Editing a minibinder against a DUF1798 domain-containing protein

The binder covered a surface of the target, a DUF1798 domain-containing protein, where helices and adjoining loops displayed an aromatic and aliphatic patch bordered by lysines. All structures and binding outcomes here were computed, and none was measured.

Target sequence: MLSKENLDLKTYNEKLLRLNEEAESYYINQVRKEGYEPDFFGVVKPFADRVKETSENWKPLAEAFVLKTKPKHLYPIQITHTFDNLEVVAIKSFYPKTGLKKQIETFKSVAFVLNQLNQLLDEEQDTTHH

Starting binder, 92 residues: NIREEAFKIIRELVKALNKDGPPDLDKFKSLLKKLIKLIKKVDDPEFLEFLEKALQDMIEGYEFMIALNKEDEEEEEEEEEEEEEEEEEEEE

Folding the sequences together gives this model.
């Protein structure tokens, strides 16, 4: 069984993964359509608030996990970069002037790290289970 | 009246936040200053509470627009650098 901190980390990590997927889906399917206008108070701010709250709780737990377990291919700098990229997701996903290629790469970069962390948390559960 | 003027300013601020395009930060800031000035004239406690909450939300919107503008400028600079590198490689 994961520690409370690792269980909380897994919960926040999965929530961020869902938020990133929601932003990508909305960006591709709604924001890129002709005639779209941002809806700051109805859509953008509520989403950005959820990302900010979740990522701020996630980051210290993710950093601590990586520093403690020292996984082979996940470093603390990648946690910092993912945190910064989540801010980009929250800010730029809802404004059509964002470059399509760069934004898609940002969604992929975030998803890659979050999925990798989920896998490491699952592996930690298997090796430390009582 | 004061209530009508406040709602007009709020509608203009919301319209600016919902615009896709370069933000007019100076105009947004000017509207915020007008709202602050108007709030000082409000005597109704419930309306004052509404306006102070609306002002806080609009200040958050202003900070968001600043962040959005900064990220767009950084993205444009990165794309220009990549294009210059590709042109140099092709000429070699």

At the start, the binder's first helix and the following loop placed Leu17, Asn18 and Asp20 around target Pro38, Phe40, Phe41 and Pro96. Its third helix ran from target Phe41 across Ile91 and Tyr95, with acidic side chains meeting target Lys45, Lys92 and Lys102. Each round edited the baseline, meaning the best binder so far.

1. The Asn18Pro variant's predicted affinity sank far below the baseline's. In the first helix, Asn18 had rested against target Pro38 and hydrogen-bonded to the backbone of Phe40; with proline, the binder could not be placed reliably. Proline cannot donate a hydrogen bond and strains helices, and either may have mattered. Asn18 stayed.

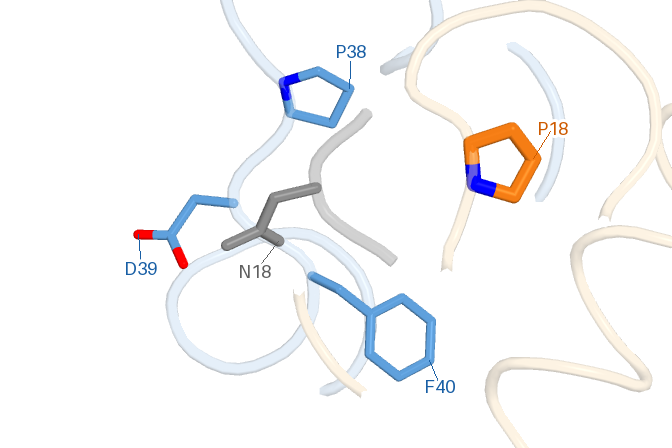
Asn18Pro overlaid on the earlier pose, with the old side chain gray, the new one orange, and target Pro38, Asp39 and Phe40 blue. Here and below, any dashes link polar atoms that lie close in one sampled model; the text follows the consensus of the predictions, so the two can differ.

2. With Leu17Tyr and Leu68Trp, binding was expected to decrease sharply. Leu17 had lain against target Phe40 and Phe41, and Leu68, in the third helix, against target Ile91, Lys92 and Tyr95. No dependable bound arrangement emerged. The larger rings may have crowded sites that suited leucine, though neither edit could be blamed alone. Both were dropped.

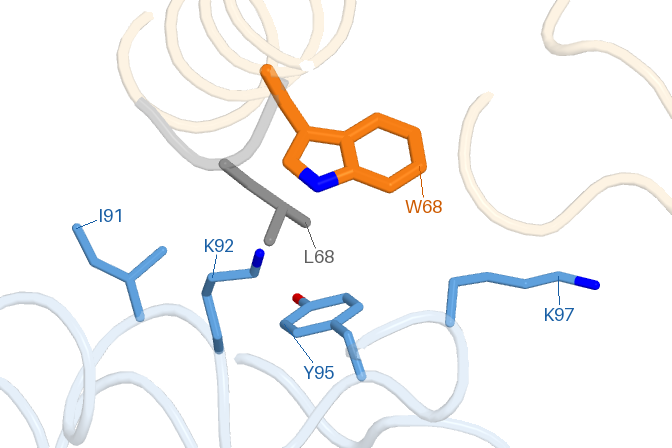
Leu68Trp overlaid on the earlier pose, beside target Ile91, Lys92, Tyr95 and Lys97.

3. After Glu78Ser, the binder showed about the same modelled affinity as the baseline. Glu78, in the third helix, had formed a salt bridge with target Lys102, whereas serine made no lasting contact. That bridge apparently contributed little, as is common for ion pairs exposed to water. The baseline kept Glu78.

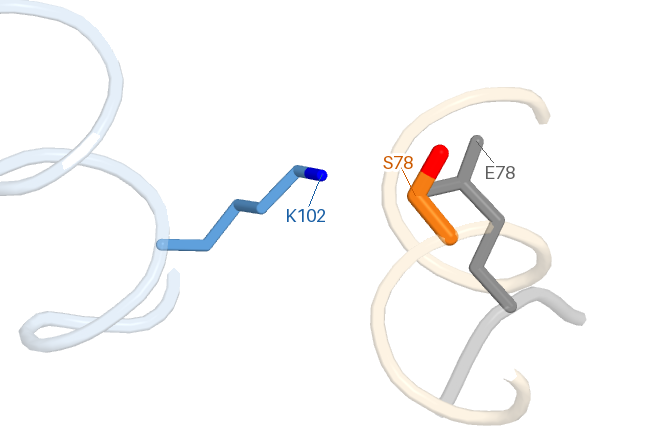
Glu78Ser shown with target Lys102.

4. In predicted binding, the Asn18Thr variant was severely impaired. Its position on the target became uncertain. Threonine can hydrogen-bond, but it is shorter and branches close to the backbone. Together with the proline result, this suggested that asparagine's amide had the reach and geometry to meet the backbone of target Phe40. The edit was discarded.

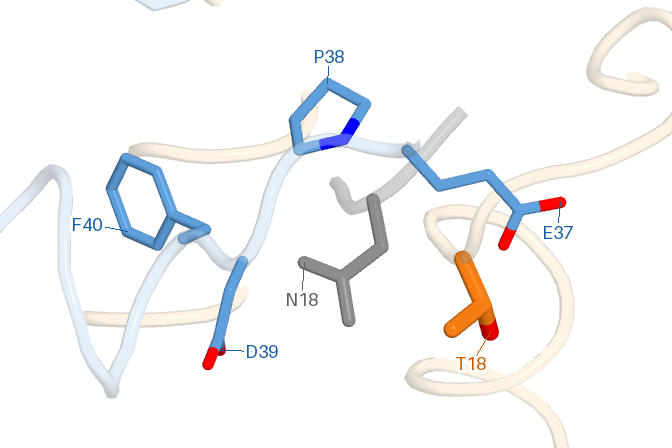
Asn18Thr overlaid on the earlier pose, near target Glu37, Pro38, Asp39 and Phe40.

5. With Gly21Gln, Asp57Tyr and Glu75Asp, computed affinity rose above the baseline's. Loop position 21 still only grazed target Lys97. In the third helix, Tyr57 offered target Phe41 a ring in place of a small carboxylate. Asp75 kept the salt bridge to target Lys92 and added one to Lys102, giving up a hydrogen bond to the Gly99 backbone. Binder Met65 also reached target Phe40, while binder Leu17 lost its backbone hydrogen bond to target Tyr95. Aromatic packing or charge pairing could have explained the gain, and all three edits entered the baseline together.

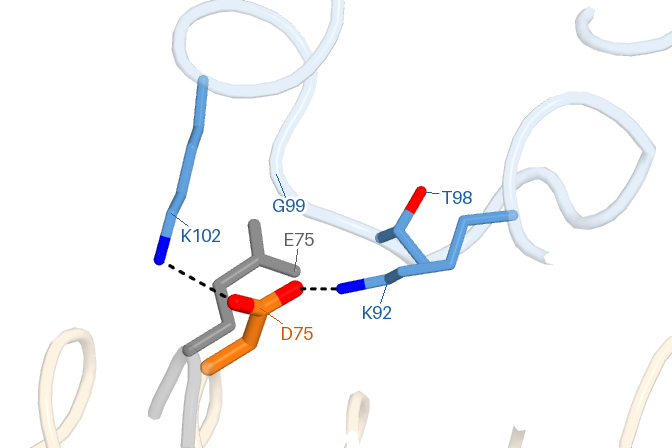
Glu75Asp among target Lys92, Thr98, Gly99 and Lys102.

6. Once Tyr57Phe was made, binding was expected to fall steeply. Tyr57 had leaned on target Phe41, and removing only its hydroxyl left no trustworthy model of the complex. The position may need a polar tip, although the contacts showed no partner for that hydroxyl. Tyrosine was retained.

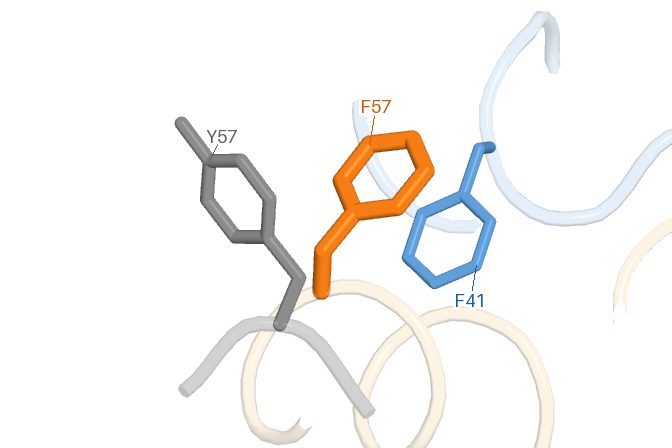
Tyr57Phe overlaid on the earlier pose, next to target Phe41.

7. After Asp20Pro and Glu90Asp, the binder showed a gain in predicted affinity. In the baseline, Asp20 had touched target Pro96; proline kept that contact and also fitted against target Glu37 and Pro38. Position 90, far along the third helix, stayed off the target. Proline was thus the likelier contributor, perhaps by stiffening the loop and removing a negative charge near target Glu37, but it was not tested alone. Both edits were carried forward.

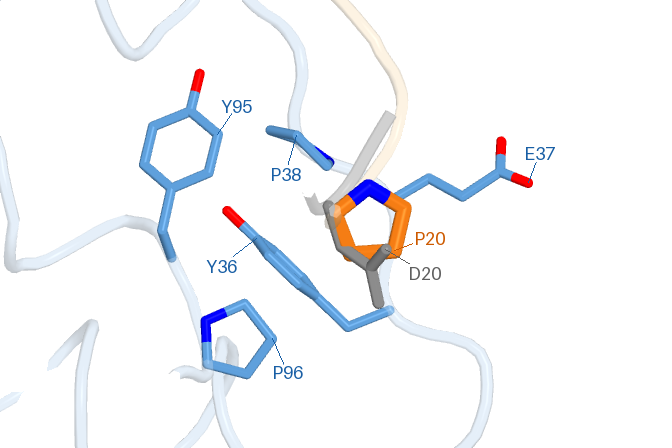
Asp20Pro with target Tyr36, Glu37, Pro38, Tyr95 and Pro96.

8. Modelled binding of the Met65Phe variant was impaired. Old and new side chains alike reached from the third helix to target Phe40 and Tyr95, so the contacts did not explain the loss. Flexible methionine may have fitted those rings better than a rigid phenyl group could. Met65 remained.

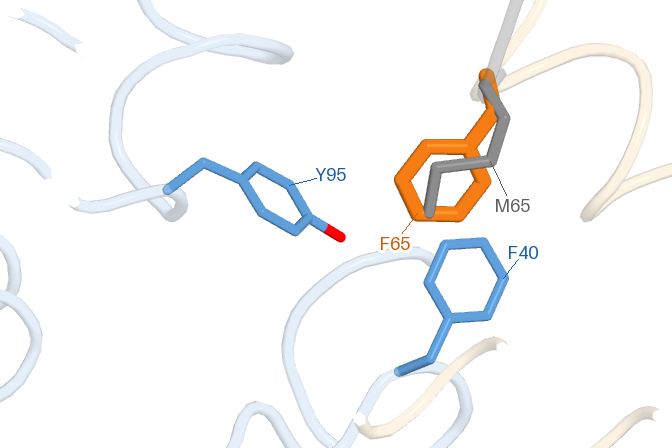
Met65Phe beside target Phe40 and Tyr95.

9. The Asp72Phe variant's predicted affinity climbed above the baseline's. This third-helix position traded a salt bridge with target Lys92 for packing against Lys92, Lys97 and Thr98. Lysine has a long hydrocarbon stem beneath its charge, and covering such surface was probably worth more than the bridge, especially as binder Asp75 still paired with target Lys92. Phe72 joined the baseline.

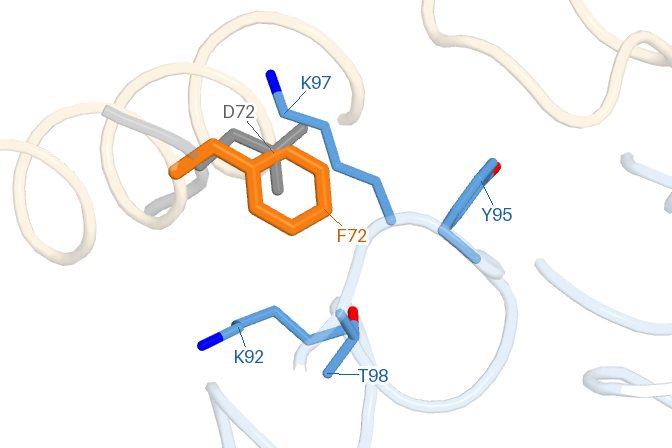
Asp72Phe among target Lys92, Tyr95, Lys97 and Thr98.

10. With Leu17Val and Ala67Arg, binding was expected to decrease. Ala67 had only brushed target Ile91, whereas arginine lay against it and formed a salt bridge with target Glu87. Val17 still met target Phe40 and Phe41, but binder Pro20 lost target Glu37 and binder Met65 lost target Tyr95. The shorter valine may have altered the seating, though the edits were not separated. Neither was kept.

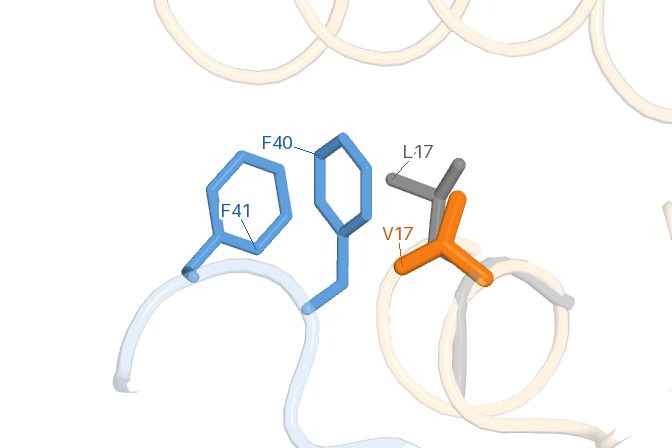
Leu17Val against target Phe40 and Phe41.

11. After Ala54Met, Glu71Phe and Glu91Asp, all in the third helix, computed affinity was roughly at parity with the baseline. Binder positions 54 and 91 had no persistent target contact before or after. Glu71 had rested on target Lys92, and phenylalanine extended that to Glu87, Val88 and Ile91, while binder Val14 reached target Phe41. The wider coverage brought no evident benefit, and the baseline stood.

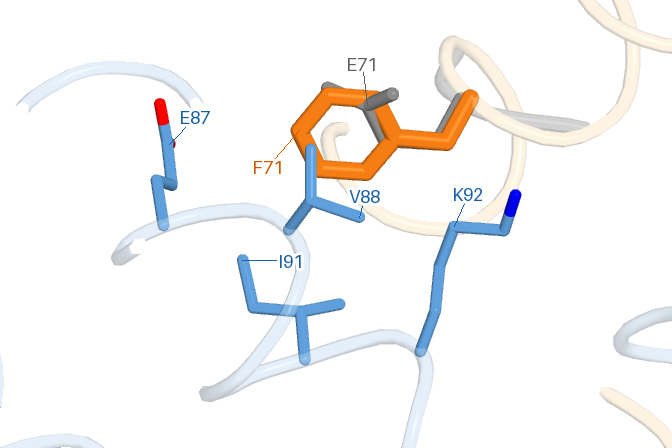
Glu71Phe with target Glu87, Val88, Ile91 and Lys92.

12. For the variant with Pro20Val and Glu71Leu, predicted binding was essentially unchanged. Val20 kept target Pro38 and Pro96 and exchanged Glu37 for Tyr36. Leu71 added target Val88 and Ile91, while binder Met65 lost target Tyr95. Another compact nonpolar residue seemed acceptable in the loop, unless opposing effects had cancelled. Neither edit was adopted.

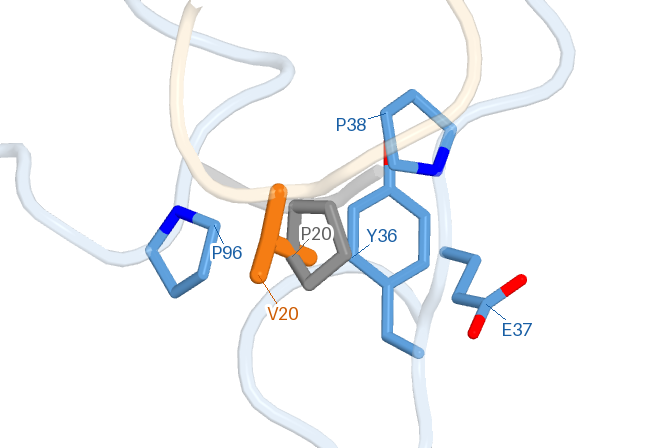
Pro20Val near target Tyr36, Glu37, Pro38 and Pro96.

13. With Tyr57Glu and Glu71Phe, modelled affinity stayed about level with the baseline's. Glu57 still lay against target Phe41, and Phe71 again spread over target Glu87, Val88, Ile91 and Lys92. Glutamate shares with tyrosine a carbon stretch ending in a polar group, which might explain why it was tolerated where phenylalanine was not. The baseline was left alone.

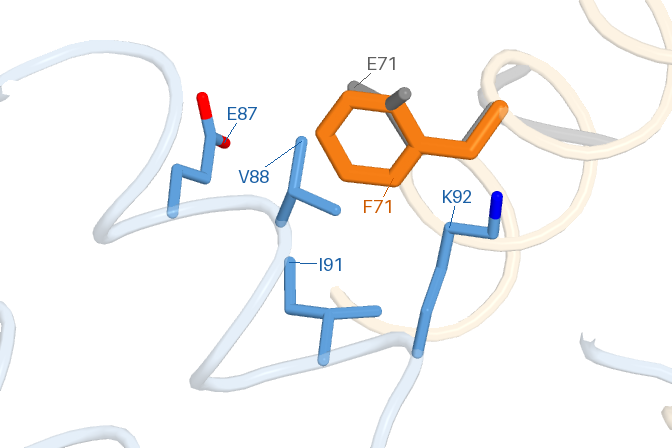
Glu71Phe facing target Glu87, Val88, Ile91 and Lys92.

14. Once Tyr57Glu and Glu79Ala were made, binding was expected to remain about level. Glu57 preserved the contact with target Phe41, which binder Val14 also reached, and position 79 in the third helix stayed clear of the target. With no Phe71 to compensate, this strengthened the inference that position 57 did not require a ring. Both edits were set aside.

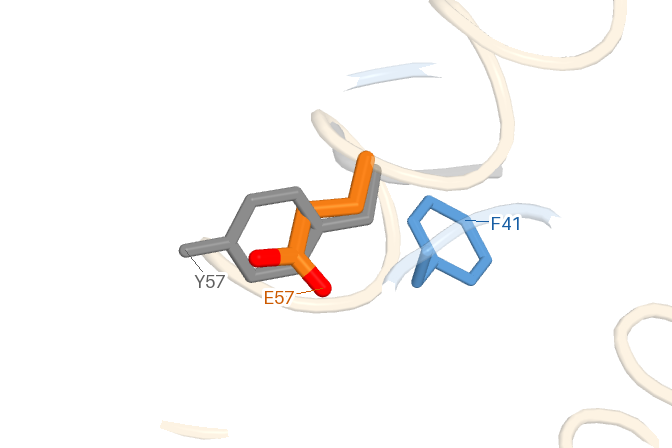
Tyr57Glu next to target Phe41.

15. After Glu71Phe alone, the binder showed near parity with the baseline in predicted affinity. The ring once more added target Glu87, Val88 and Ile91 to the existing Lys92 contact. Covering this patch apparently gained no more than was lost with the glutamate, so Glu71 stayed.

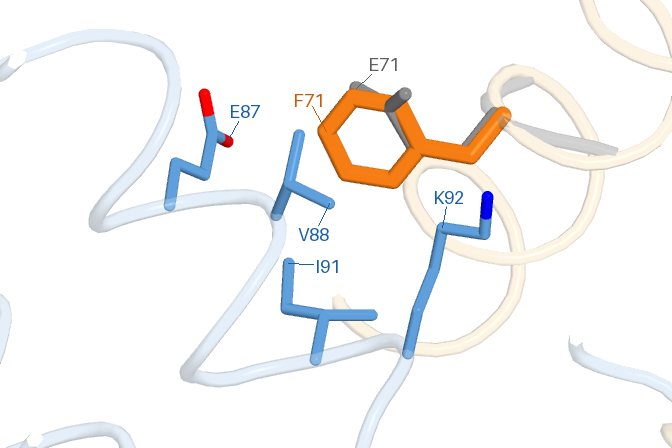
Glu71Phe alongside target Glu87, Val88, Ile91 and Lys92.

16. With Pro20Leu and Tyr57Phe, computed binding was heavily impaired. Leu20 touched target Tyr36, Pro38 and Pro96, as valine had, and Phe57 stayed on target Phe41. Elsewhere, binder Met65 and Leu68 lost target Tyr95 and Lys92 respectively, and binder Glu76 lost its salt bridge to target Lys97. Given round 6, Tyr57Phe could have sufficed for the loss, leaving leucine's share unknown. Both were rejected.

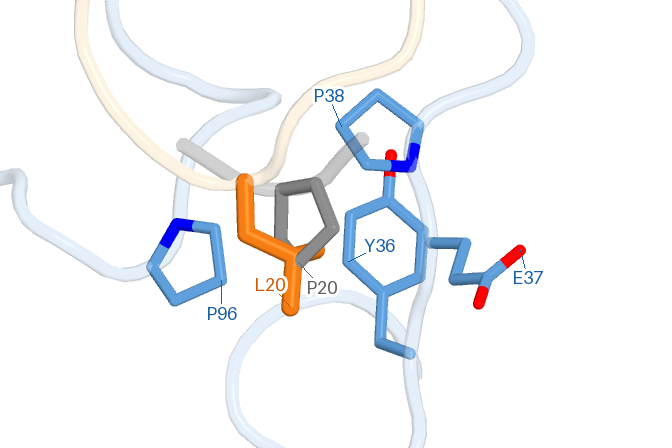
Pro20Leu with target Tyr36, Glu37, Pro38 and Pro96.

17. With Phe7Met, Leu17Val and Gln21Gly, predicted affinity fell far below the baseline's. Positions 7 and 21 made no stable target contact in either form. Val17 kept target Phe40 and Phe41, but binder Pro20 lost target Glu37, and binder Met65 left target Phe40 and Tyr95. The resemblance to round 10 pointed toward valine, although changes to the first helix's packing or the loop's flexibility could have contributed. None was retained.

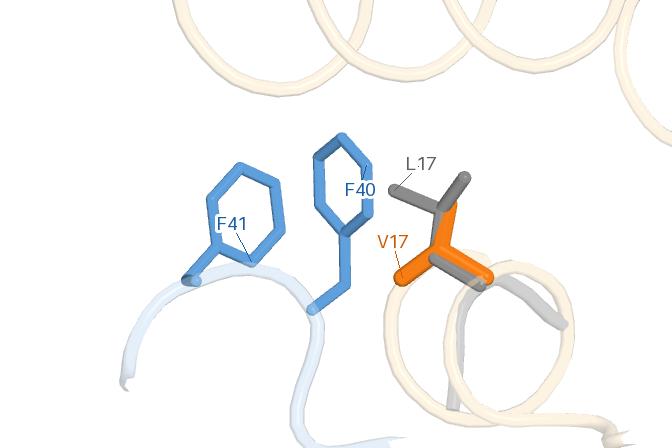
Leu17Val beside target Phe40 and Phe41.

18. Once Pro20Met, Phe72Pro and Glu78Asp were introduced, binding was expected to decrease greatly. The binder shifted, bringing Met20 onto target Phe40 and Tyr95, which binder Met65 no longer reached. Pro72 lost the ring's contacts with target Lys92, Lys97 and Thr98, and Asp78 merely skimmed target Lys102. New contacts from binder Leu17, Asn18 and Gln21 did not compensate. Proline plausibly disturbed the third helix, but its effect was not isolated. The baseline held.

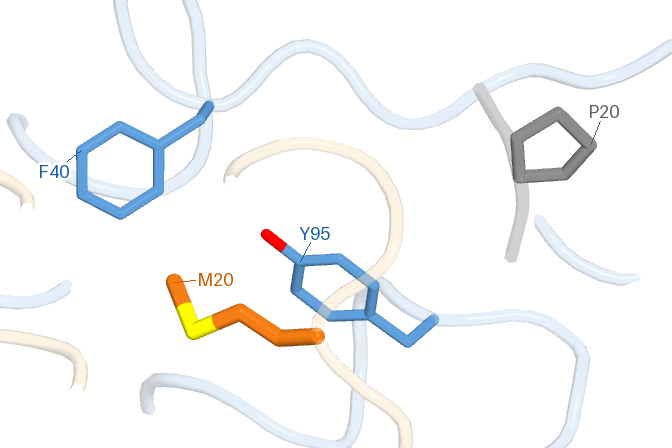
Pro20Met near target Phe40 and Tyr95, with the old binder overlaid on the new pose.

19. After Leu17Val, Phe64Tyr and Phe72Leu, the binder showed a large loss in modelled affinity. Phe64, in the third helix, had nestled among target Phe40, Val44, Ile91 and Tyr95. Tyrosine left Val44 and Tyr95 for target Lys45 and Ala48 and hydrogen-bonded to target Asp49, whose charge now lay close to binder Glu60. Val17 kept its partners, but Leu72 scarcely reached target Lys97 and Thr98. The hydroxyl may have drawn the ring from its nonpolar site, though any of the edits could have hurt. All were dropped.

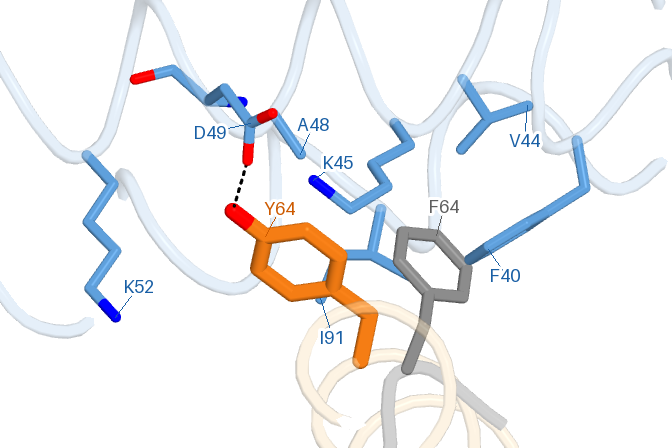
Phe64Tyr among target Phe40, Val44, Lys45, Ala48, Asp49, Lys52 and Ile91.

The best design came from round 9 and carried Asp20Pro, Gly21Gln, Asp57Tyr, Asp72Phe, Glu75Asp and Glu90Asp. It was predicted to bind far better than the start, with a confidently modelled interface.

Final binder: NIREEAFKIIRELVKALNKPQPPDLDKFKSLLKKLIKLIKKVDDPEFLEFLEKALQYMIEGYEFMIALNKEFEEDEEEEEEEEEEEEEEDEE

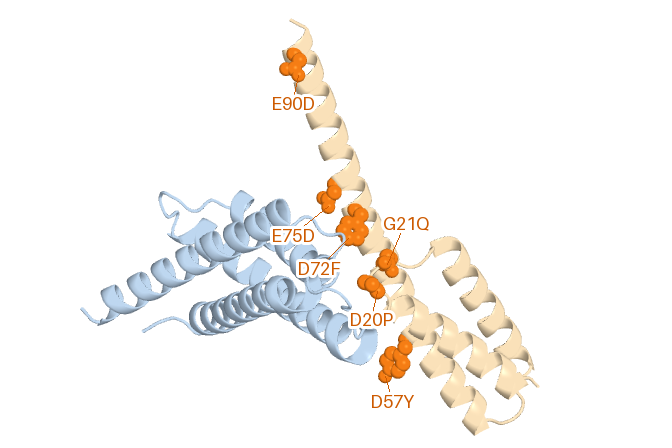
The whole final complex, with the target pale blue, the binder pale orange and side chains that differ from the start as orange spheres.

The predictions favored a nonpolar core of binder Leu17, Met58, Phe64, Met65 and Leu68 over target Phe40, Phe41, Val44, Ile91 and Tyr95. Around it, they favored asparagine at binder position 18 to meet the target backbone, a compact nonpolar residue such as proline at 20, a polar-tipped side chain at 57, and phenylalanine at 72 against the target's lysines. Acidic binder residues at 60, 75, 76 and 78 paired with the lysine border, although the bridge from 78 appeared dispensable.

The predictions disfavored proline or threonine at binder position 18 and phenylalanine at 57 or 65. On the weaker evidence of combined edits, they also argued against resizing Leu17 or Leu68, adding a hydroxyl to Phe64, and placing proline or leucine at 72. Extra nonpolar contact at 71 brought no predicted gain, suggesting that where a side chain fitted mattered more than how much of the target it touched.